An antibody Fv against a molybdopterin synthase sulfur carrier subunit

The binder covers a surface of strands and loops, with a hydrophobic, aromatic patch beside a run of acidic residues. This surface belongs to the molybdopterin synthase sulfur carrier subunit of an unclassified Spirochaetota bacterium. All structures, and every verdict on whether an edit strengthens, weakens or preserves binding, come from computation rather than measurement.

Target: MKITIKTFASLRDAAGFDEKEIIVPEGITIDEVVRRLSVSFEGLAARKGSLLYAVNEEYARPDTVLAEGDILAMFPPVSGG

Starting Fv: VH: EVQLVESGGGLVQPGGSLRLSCAASGYNILSDLIHWVRQAPGKGLEWVARVNPLKGITSYNQKFKGRFTLSVDNSKNTAYLQMNSLRAEDTAVYYCARFMVFWWGQGTLVTVSS VL: DIQMTQSPSSLSASVGDRVTITCRSSQSASDSNIRNFVHWYQQKPGKAPKLLIYTTSYLQSGVPSRFSGSGSGTDFTLTISSLQPEDFATYFCSQSYSTPYTFGQGTKVEIK

The two are predicted to dock like this:
């Protein structure tokens, strides 16, 4: 299935992209997507433990299951980064 | 350049209907959720509704009780706000915005008056 | 619904002054994440609002560094460290944590 990843604030520099479409297995969670992205984008791996997620502009927990066409937005933590 | 341009505002009588357009350029309208926000003259901002253009899923502020309907025409890269049973208190500038209401169009004025 | 209560409703200040505007959400940070969905906008007369700060403290691209945001719990602030003539505007906070999205009532900043 195809999903869109958007990065914000300092995550854009850490990840090396602002927006990216990726192909992932059906039933994948945010955690697994982030784990896969961390393999390809080392700057993201350093920050994954405290990221904020939104799916289709709604707060989402790391165990949220993604669906076809979902937009996953990723933000760094507000404090302590 | 990424832009949102609203149109379709004007003068309408109470009980009337009006359809607003939000034309997107410089990006694909399917890439972000589209929101409508309104501002009565000299007043604050009020969130009206949003649509996921890809999935067709909508969310409305219950204040409007089904009088307003969002839709999207992907072939025209345009979102619409259909407003029915208009009242004087619906007089406002109507803005469309994208992605958590971060980026705004310039607005279109709707005046509801006898 | 989450209400955003903004203060002051208006202020007058001189060029060079430090200006602080506050916004309080009706819902506590016990859900831990509301502060990541608080944003600040500037609106000049006859214009659409323009994003200044998103997720409490991150400056939108192209916004001058004299603008800053902070907050925790239910209390959020926008600070202009040295007010400039072009900063005459009305400022709004917002939350996008839950629908309906809601805005503070606005703070009008007037330059003497």
């Amino acid at each position: 299935m195809k999903i869109t990843i958007k990065t914000f604030a300092s995550l854009r520099d850490a990840a090396g992209f602002d927006e990216k479409e990726i192909i992932v297995p059906e039933g994948i969670t945010i955690d697994e997507v982030v784990r896969r992205l961390s393999v390809s984008f080392e700057g993201l791996a350093a920050r994954k433990g405290s990221l904020l997620y939104a799916v289709n502009e709604e707060y989402a927990r790391p165990d949220t299951v993604l669906a076809e066409g979902d937009i996953l937005a990723m933000f760094p933590p507000v404090s302590g980064g | 350049e990424v832009q949102l341009v609203e149109s379709g505002g004007g003068l309408v009588q109470p009980g009337g209907s009006l359809r607003l357009s939000c034309a997107a350029s410089g990006y694909n309208i399917l890439s972000d959720l589209i929101h409508w926000v309104r501002q009565a003259p000299g007043k604050g901002l009020e969130w009206v509704a949003r649509v996921n253009p890809l999935k067709g899923i909508t969310s409305y502020n219950q204040k409007f009780k089904g009088r307003f309907t969002l839709s999207v025409d992907n072939s025209k890269n345009t979102a619409y706000l259909q407003m029915n049973s208009l009242r004087a208190e619906d007089t406002a500038v109507y803005y469309c915005a994208r992605f958590m209401v971060f980026w705004w169009g310039q607005g279109t004025l709707v005046t509801v008056s006898s | 619904d989450i209400q955003m209560t903004q203060s002051p409703s208006s202020l007058s200040a001189s060029v060079g002054d430090r200006v602080t505007i506050t916004c309080r959400s009706s819902q506590s940070a016990s859900d831990s994440n509301i502060r990541n969905f608080v944003h600040w906008y500037q609106q000049k007369p006859g214009k659409a609002p323009k994003l200044l700060i998103y997720t409490t403290s991150y400056l939108q691209s192209g916004v001058p560094s004299r603008f800053s945001g902070s907050g925790s719990g239910t209390d959020f602030t926008l600070t202009i460290s040295s007010l400039q003539p072009e900063d005459f505007a009305t400022y709004f906070c917002s939350q996008s944590y839950s629908t309906p999205y809601t805005f503070g009532q606005g703070t009008k900043v007037e330059i003497k």

Numbering runs sequentially along each chain. Binder residues are labelled heavy or light; all others are the target's.

1. The light I34A variant is predicted to bind better and becomes the best design so far. In CDR-L1, the isoleucine makes no steady contact, whereas alanine packs against target Y59. Light D31 takes over from light N33 in hydrogen bonding to Y59 and gains a salt bridge to R61, although light Y97 loses contact with Y59. The smaller side chain probably lets the loop settle differently around this tyrosine.

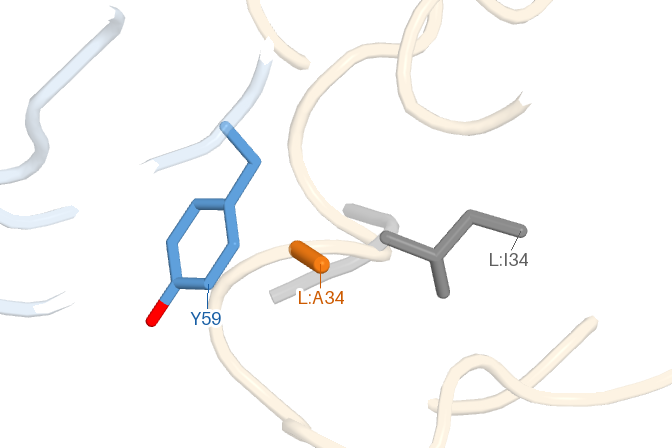
Light I34A beside target Y59, with the old binder laid onto the new pose, the old side chain gray, the new one orange and the target blue. In every panel, a dashed line is a polar contact in that particular model; some don't hold up in repeat predictions, and the text doesn't count them.

2. The predicted effect of heavy L33A/light F37L on binding is unfavorable, and both edits are dropped. Heavy A33, in CDR-H1, keeps the backbone hydrogen bond to target E57 but no longer packs against N56 and E57. Light L37, in CDR-L1, retains Y59 and trades A54 and F75 for L52. Either smaller side chain could leave the interface underfilled.

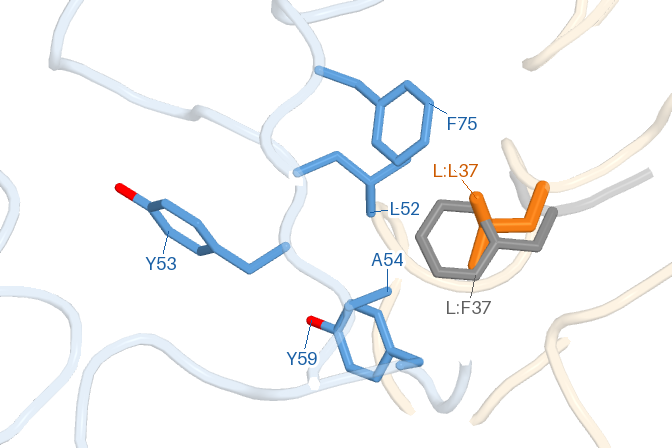
Light F37L with target L52, A54, Y59 and F75.

3. When heavy L54I/light N36Q/light Y54W is introduced, predicted binding declines, so the set is discarded. Heavy I54 shifts from target G69 to I71, and light Q36 keeps V78 but loses L52. At light 54, a framework position, tryptophan lacks the tyrosine's hydroxyl and loses both F8 and the hydrogen bond to the A9 backbone. That is a plausible cost, though no edit is isolated.

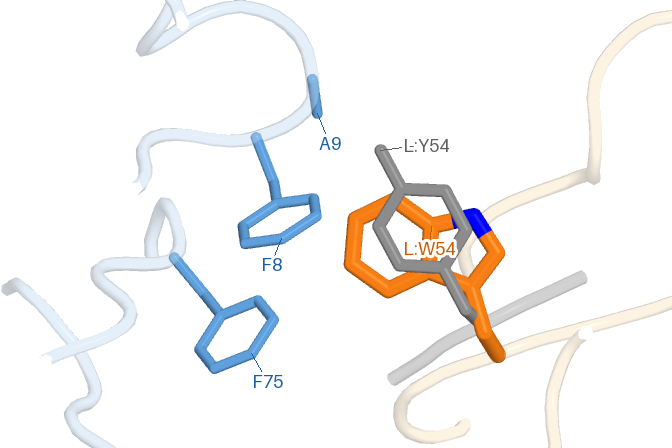
Light Y54W with target F8, A9 and F75.

4. The light F37Y variant is predicted to bind far worse and is set aside. Its added hydroxyl hydrogen bonds to the target Y53 backbone, and the ring keeps A54 and Y59 but leaves F75. A new hydrogen bond need not pay for burying a polar group, and this site seems to fit plain phenylalanine more closely.

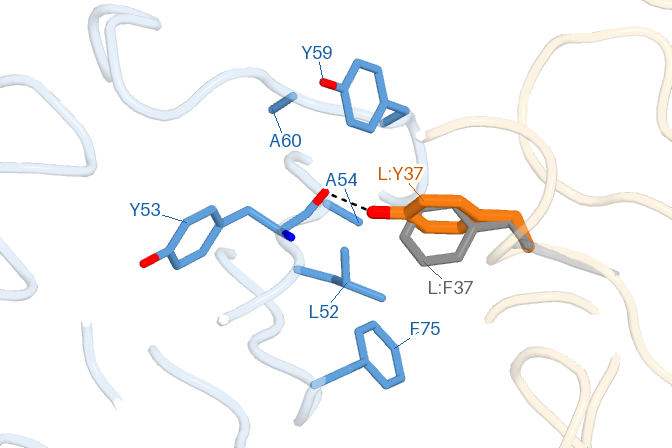
Light F37Y with target Y53, A54, Y59 and F75.

5. Light N33R has essentially no predicted effect on binding and is not kept. Like the asparagine, this CDR-L1 arginine lies against target L52 and Y59, and it adds contact with S50 and a hydrogen bond to the L51 backbone. The cost of ordering a long, flexible side chain may cancel those gains.

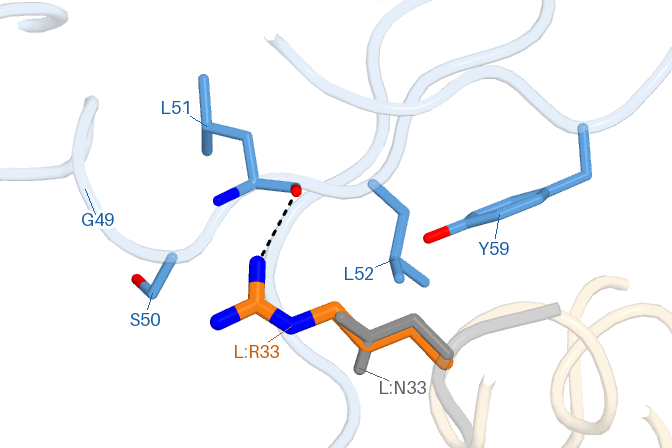
Light N33R with target S50, L51, L52 and Y59.

6. With heavy F99L/light D31L/light Y58F, predicted binding falls sharply, and nothing carries forward. In CDR-H3, heavy F99 packs against target F8, E57, A73 and F75; leucine reaches only F8. Light L31 gives up the aspartate's hold on Y59 and R61. In CDR-L2, light F58 has no hydroxyl to bond with the P76 and P77 backbone. These simultaneous losses cannot be weighed separately.

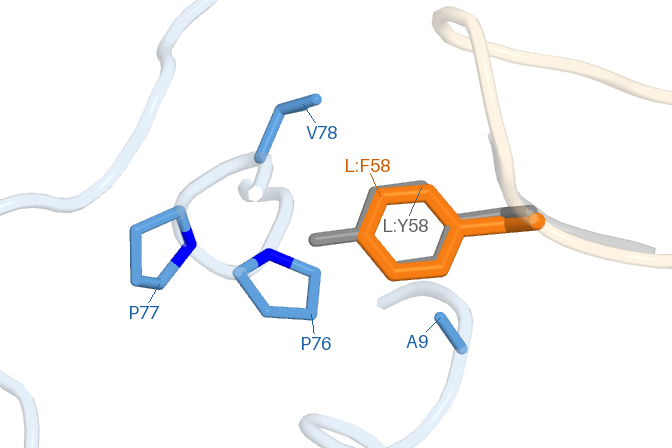
Light Y58F with target A9, P76, P77 and V78.

7. The heavy L54K/heavy V101L/light Y101W variant is predicted to bind better and becomes the best design so far. Heavy K54, in CDR-H2, rests on target G69 as leucine did, and its charge may suit that acidic loop. Neither residue at heavy 101 makes steady contact, but its neighbors heavy M100 and heavy F102 gain packing on F75 and F8, respectively. In CDR-L3, light W101 packs against E57 in place of a hydrogen bond to its backbone. The credit belongs to the set.

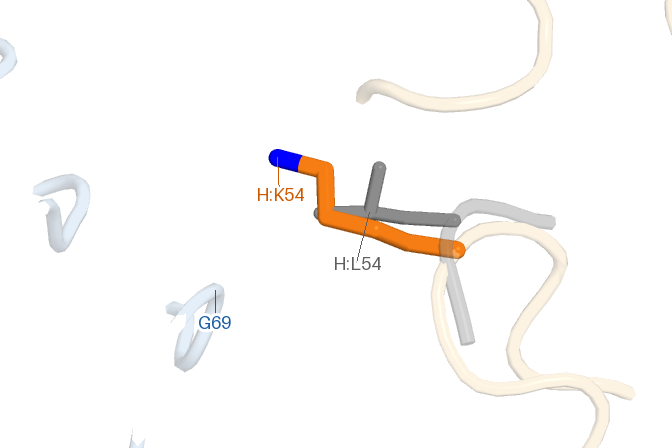
Heavy L54K beside target G69.

8. The predicted effect of heavy F99D is strongly unfavorable, and phenylalanine stays. Aspartate forms a salt bridge with target K6 but abandons the packing on F8 and A73 and brings negative charge close to E57. Heavy L33 also loses its backbone hydrogen bond to E57. One ion pair appears a poor substitute for a ring covering hydrophobic surface.

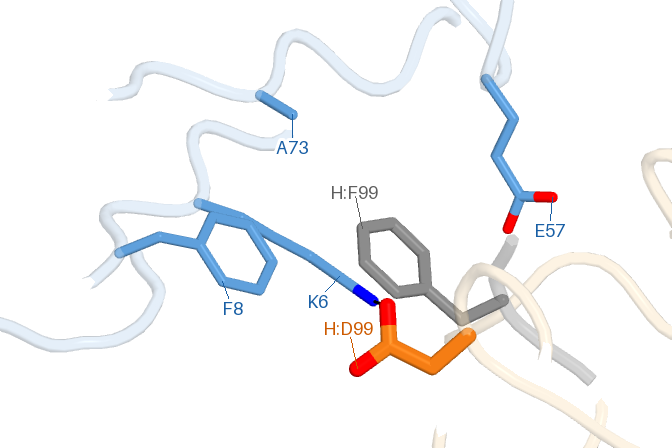
Heavy F99D with target K6, F8, E57 and A73.

9. When light R35G enters the best design so far, predicted binding improves, and the edit is kept. Neither residue touches the target steadily, so contacts do not explain the gain. Glycine may let CDR-L1 adopt a more comfortable backbone shape.

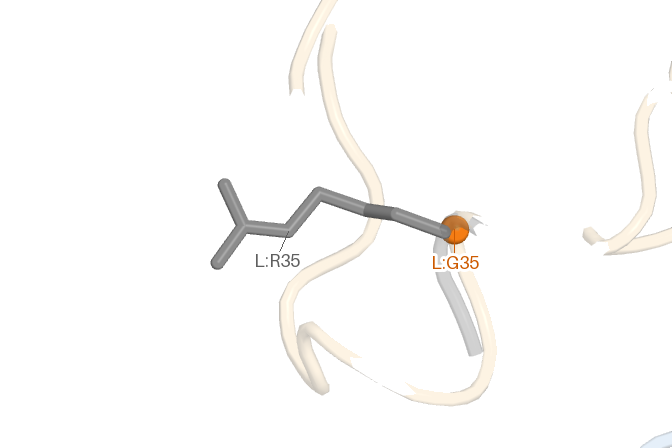
Light R35G, with no target residue close enough to be drawn.

10. The heavy L33I/light Y58N variant is predicted to bind about as well and is not adopted. Heavy I33 still packs against target N56 and E57, though the backbone hydrogen bonds from heavy 33 to E57 and heavy S31 to K6 disappear. Light N58 touches only A9, giving up P76, P77 and V78. Those contacts may be worth little, unless the edits offset each other.

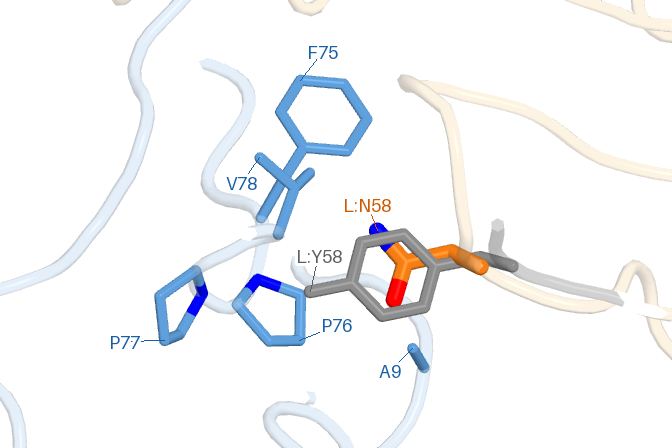
Light Y58N with target A9, P76, P77 and V78.

11. Light N33R, tried on the updated design, again has a neutral predicted effect and is left out. Arginine still packs against target L52 and Y59, but now hydrogen bonds to Y59 and approaches the like charge of R61. Two arrangements with the same outcome suggest a tolerant position.

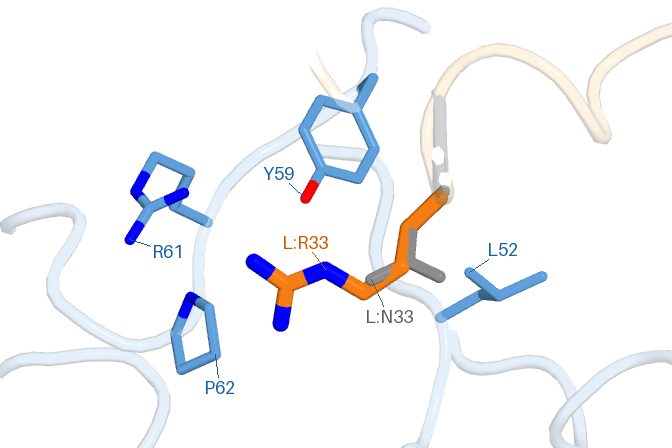
Light N33R with target L52, Y59 and R61.

12. When light S30P/light Y58N is introduced, predicted binding improves, and both edits carry forward. Light 30 makes no steady contact before or after, though proline may stiffen CDR-L1. Light N58 again keeps only target A9, while light T55 gains contact with L52. Comparison with trial 10 hints at the proline, but the partner edits and backgrounds differ.

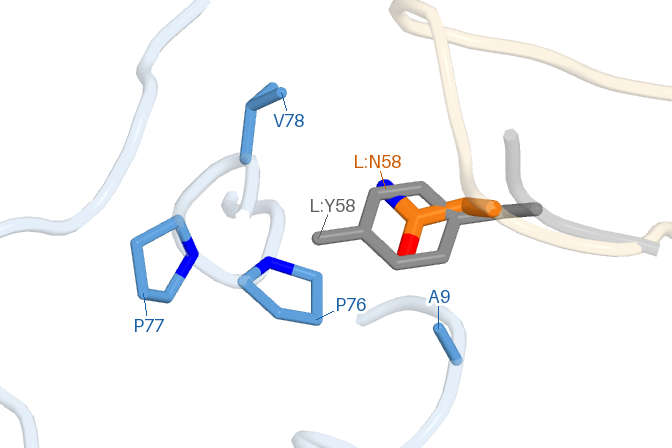
Light Y58N with target A9, P76, P77 and V78.

13. The light A34I/light N58Y variant, which restores two starting residues, is predicted to bind far worse and is rejected. Light Y58 regains target P76 and a hydrogen bond to the P77 backbone, but light I34 loses Y59 and light T55 loses L52. Trial 1 makes the isoleucine the likelier cause, although the tyrosine may contribute.

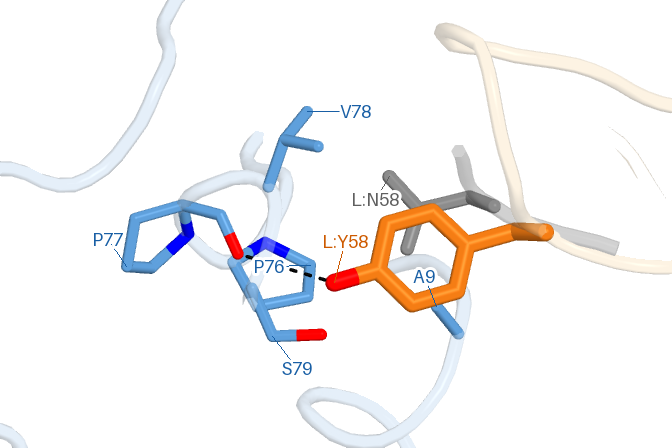
Light N58Y with target A9, P76 and P77.

14. The predicted effect of light T55L is negligible, so threonine stays. Both side chains pack against target L52 and F75 from CDR-L2, but with leucine present, light F37 loses those same contacts. The larger residue seems to take over its neighbor's share of the patch without adding coverage.

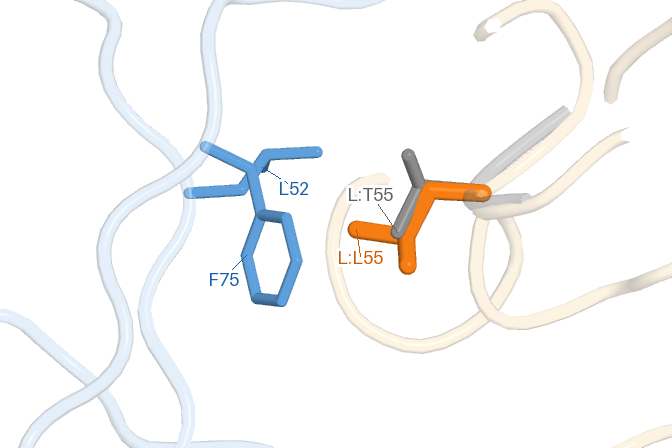
Light T55L with target L52 and F75.

15. With heavy R50N/heavy K55V, predicted binding declines, and the pair is dropped. Both edits remove positive charge from CDR-H2. Heavy N50 loses the salt bridge to target E58 and makes no steady contact. Heavy V55 only grazes E68, losing the hydrogen bond to its backbone, the packing on G69 and the salt bridge to D70. This acidic surface probably prefers long, basic partners, though the two losses are not separated.

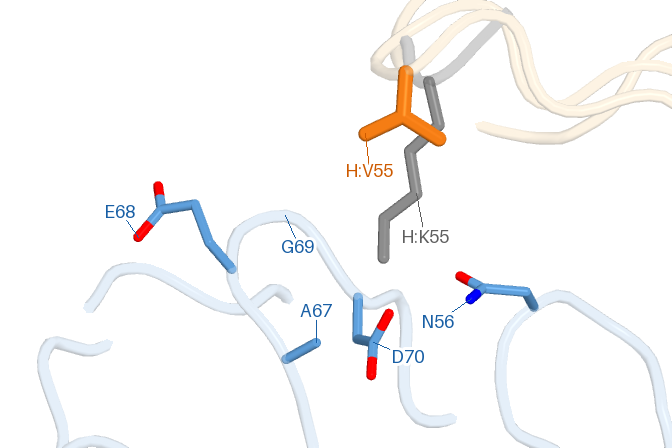
Heavy K55V with target E68, G69 and D70.

The best design overall comes from trial 12 and carries heavy L54K/V101L and light S30P/I34A/R35G/Y58N/Y101W. It is predicted to bind far better than the start, with a confidently modelled interface.

Final Fv: VH: EVQLVESGGGLVQPGGSLRLSCAASGYNILSDLIHWVRQAPGKGLEWVARVNPKKGITSYNQKFKGRFTLSVDNSKNTAYLQMNSLRAEDTAVYYCARFMLFWWGQGTLVTVSS VL: DIQMTQSPSSLSASVGDRVTITCRSSQSAPDSNAGNFVHWYQQKPGKAPKLLIYTTSNLQSGVPSRFSGSGSGTDFTLTISSLQPEDFATYFCSQSYSTPWTFGQGTKVEIK

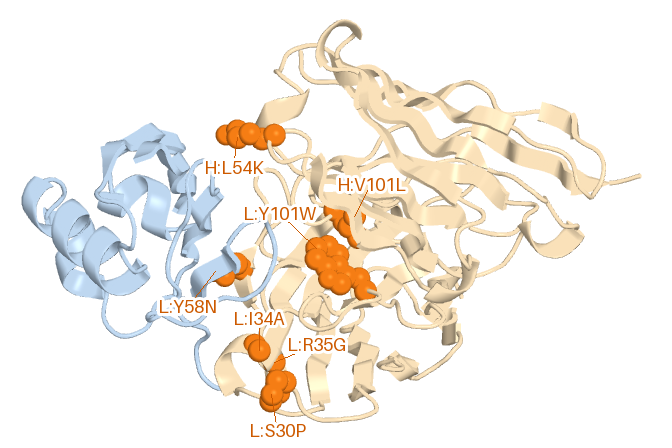
The whole final complex, with the target pale blue, the binder pale orange and side chains that differ from the start as orange spheres.

For this target, the predictions favor aromatic cover of the hydrophobic patch: heavy F99 over F8, A73 and F75, and light F37 over L52, A54, Y59 and F75. They favor a small residue at light 34 beside Y59, and glycine at light 35. With support only from combined edits, they also favor light D31 facing Y59 and R61, light Y54 against F8 and A9, a bulky aliphatic residue at heavy 33 against N56 and E57, and basic heavy R50 and heavy K55 opposite E58 and D70. Light 33 and light 55 tolerate the larger residues tried, and light 58 can do without its ring. The predictions argue against negative charge at heavy 99, a hydroxyl at light 37 and isoleucine at light 34, and against trading well-fitted packing for one extra polar bond.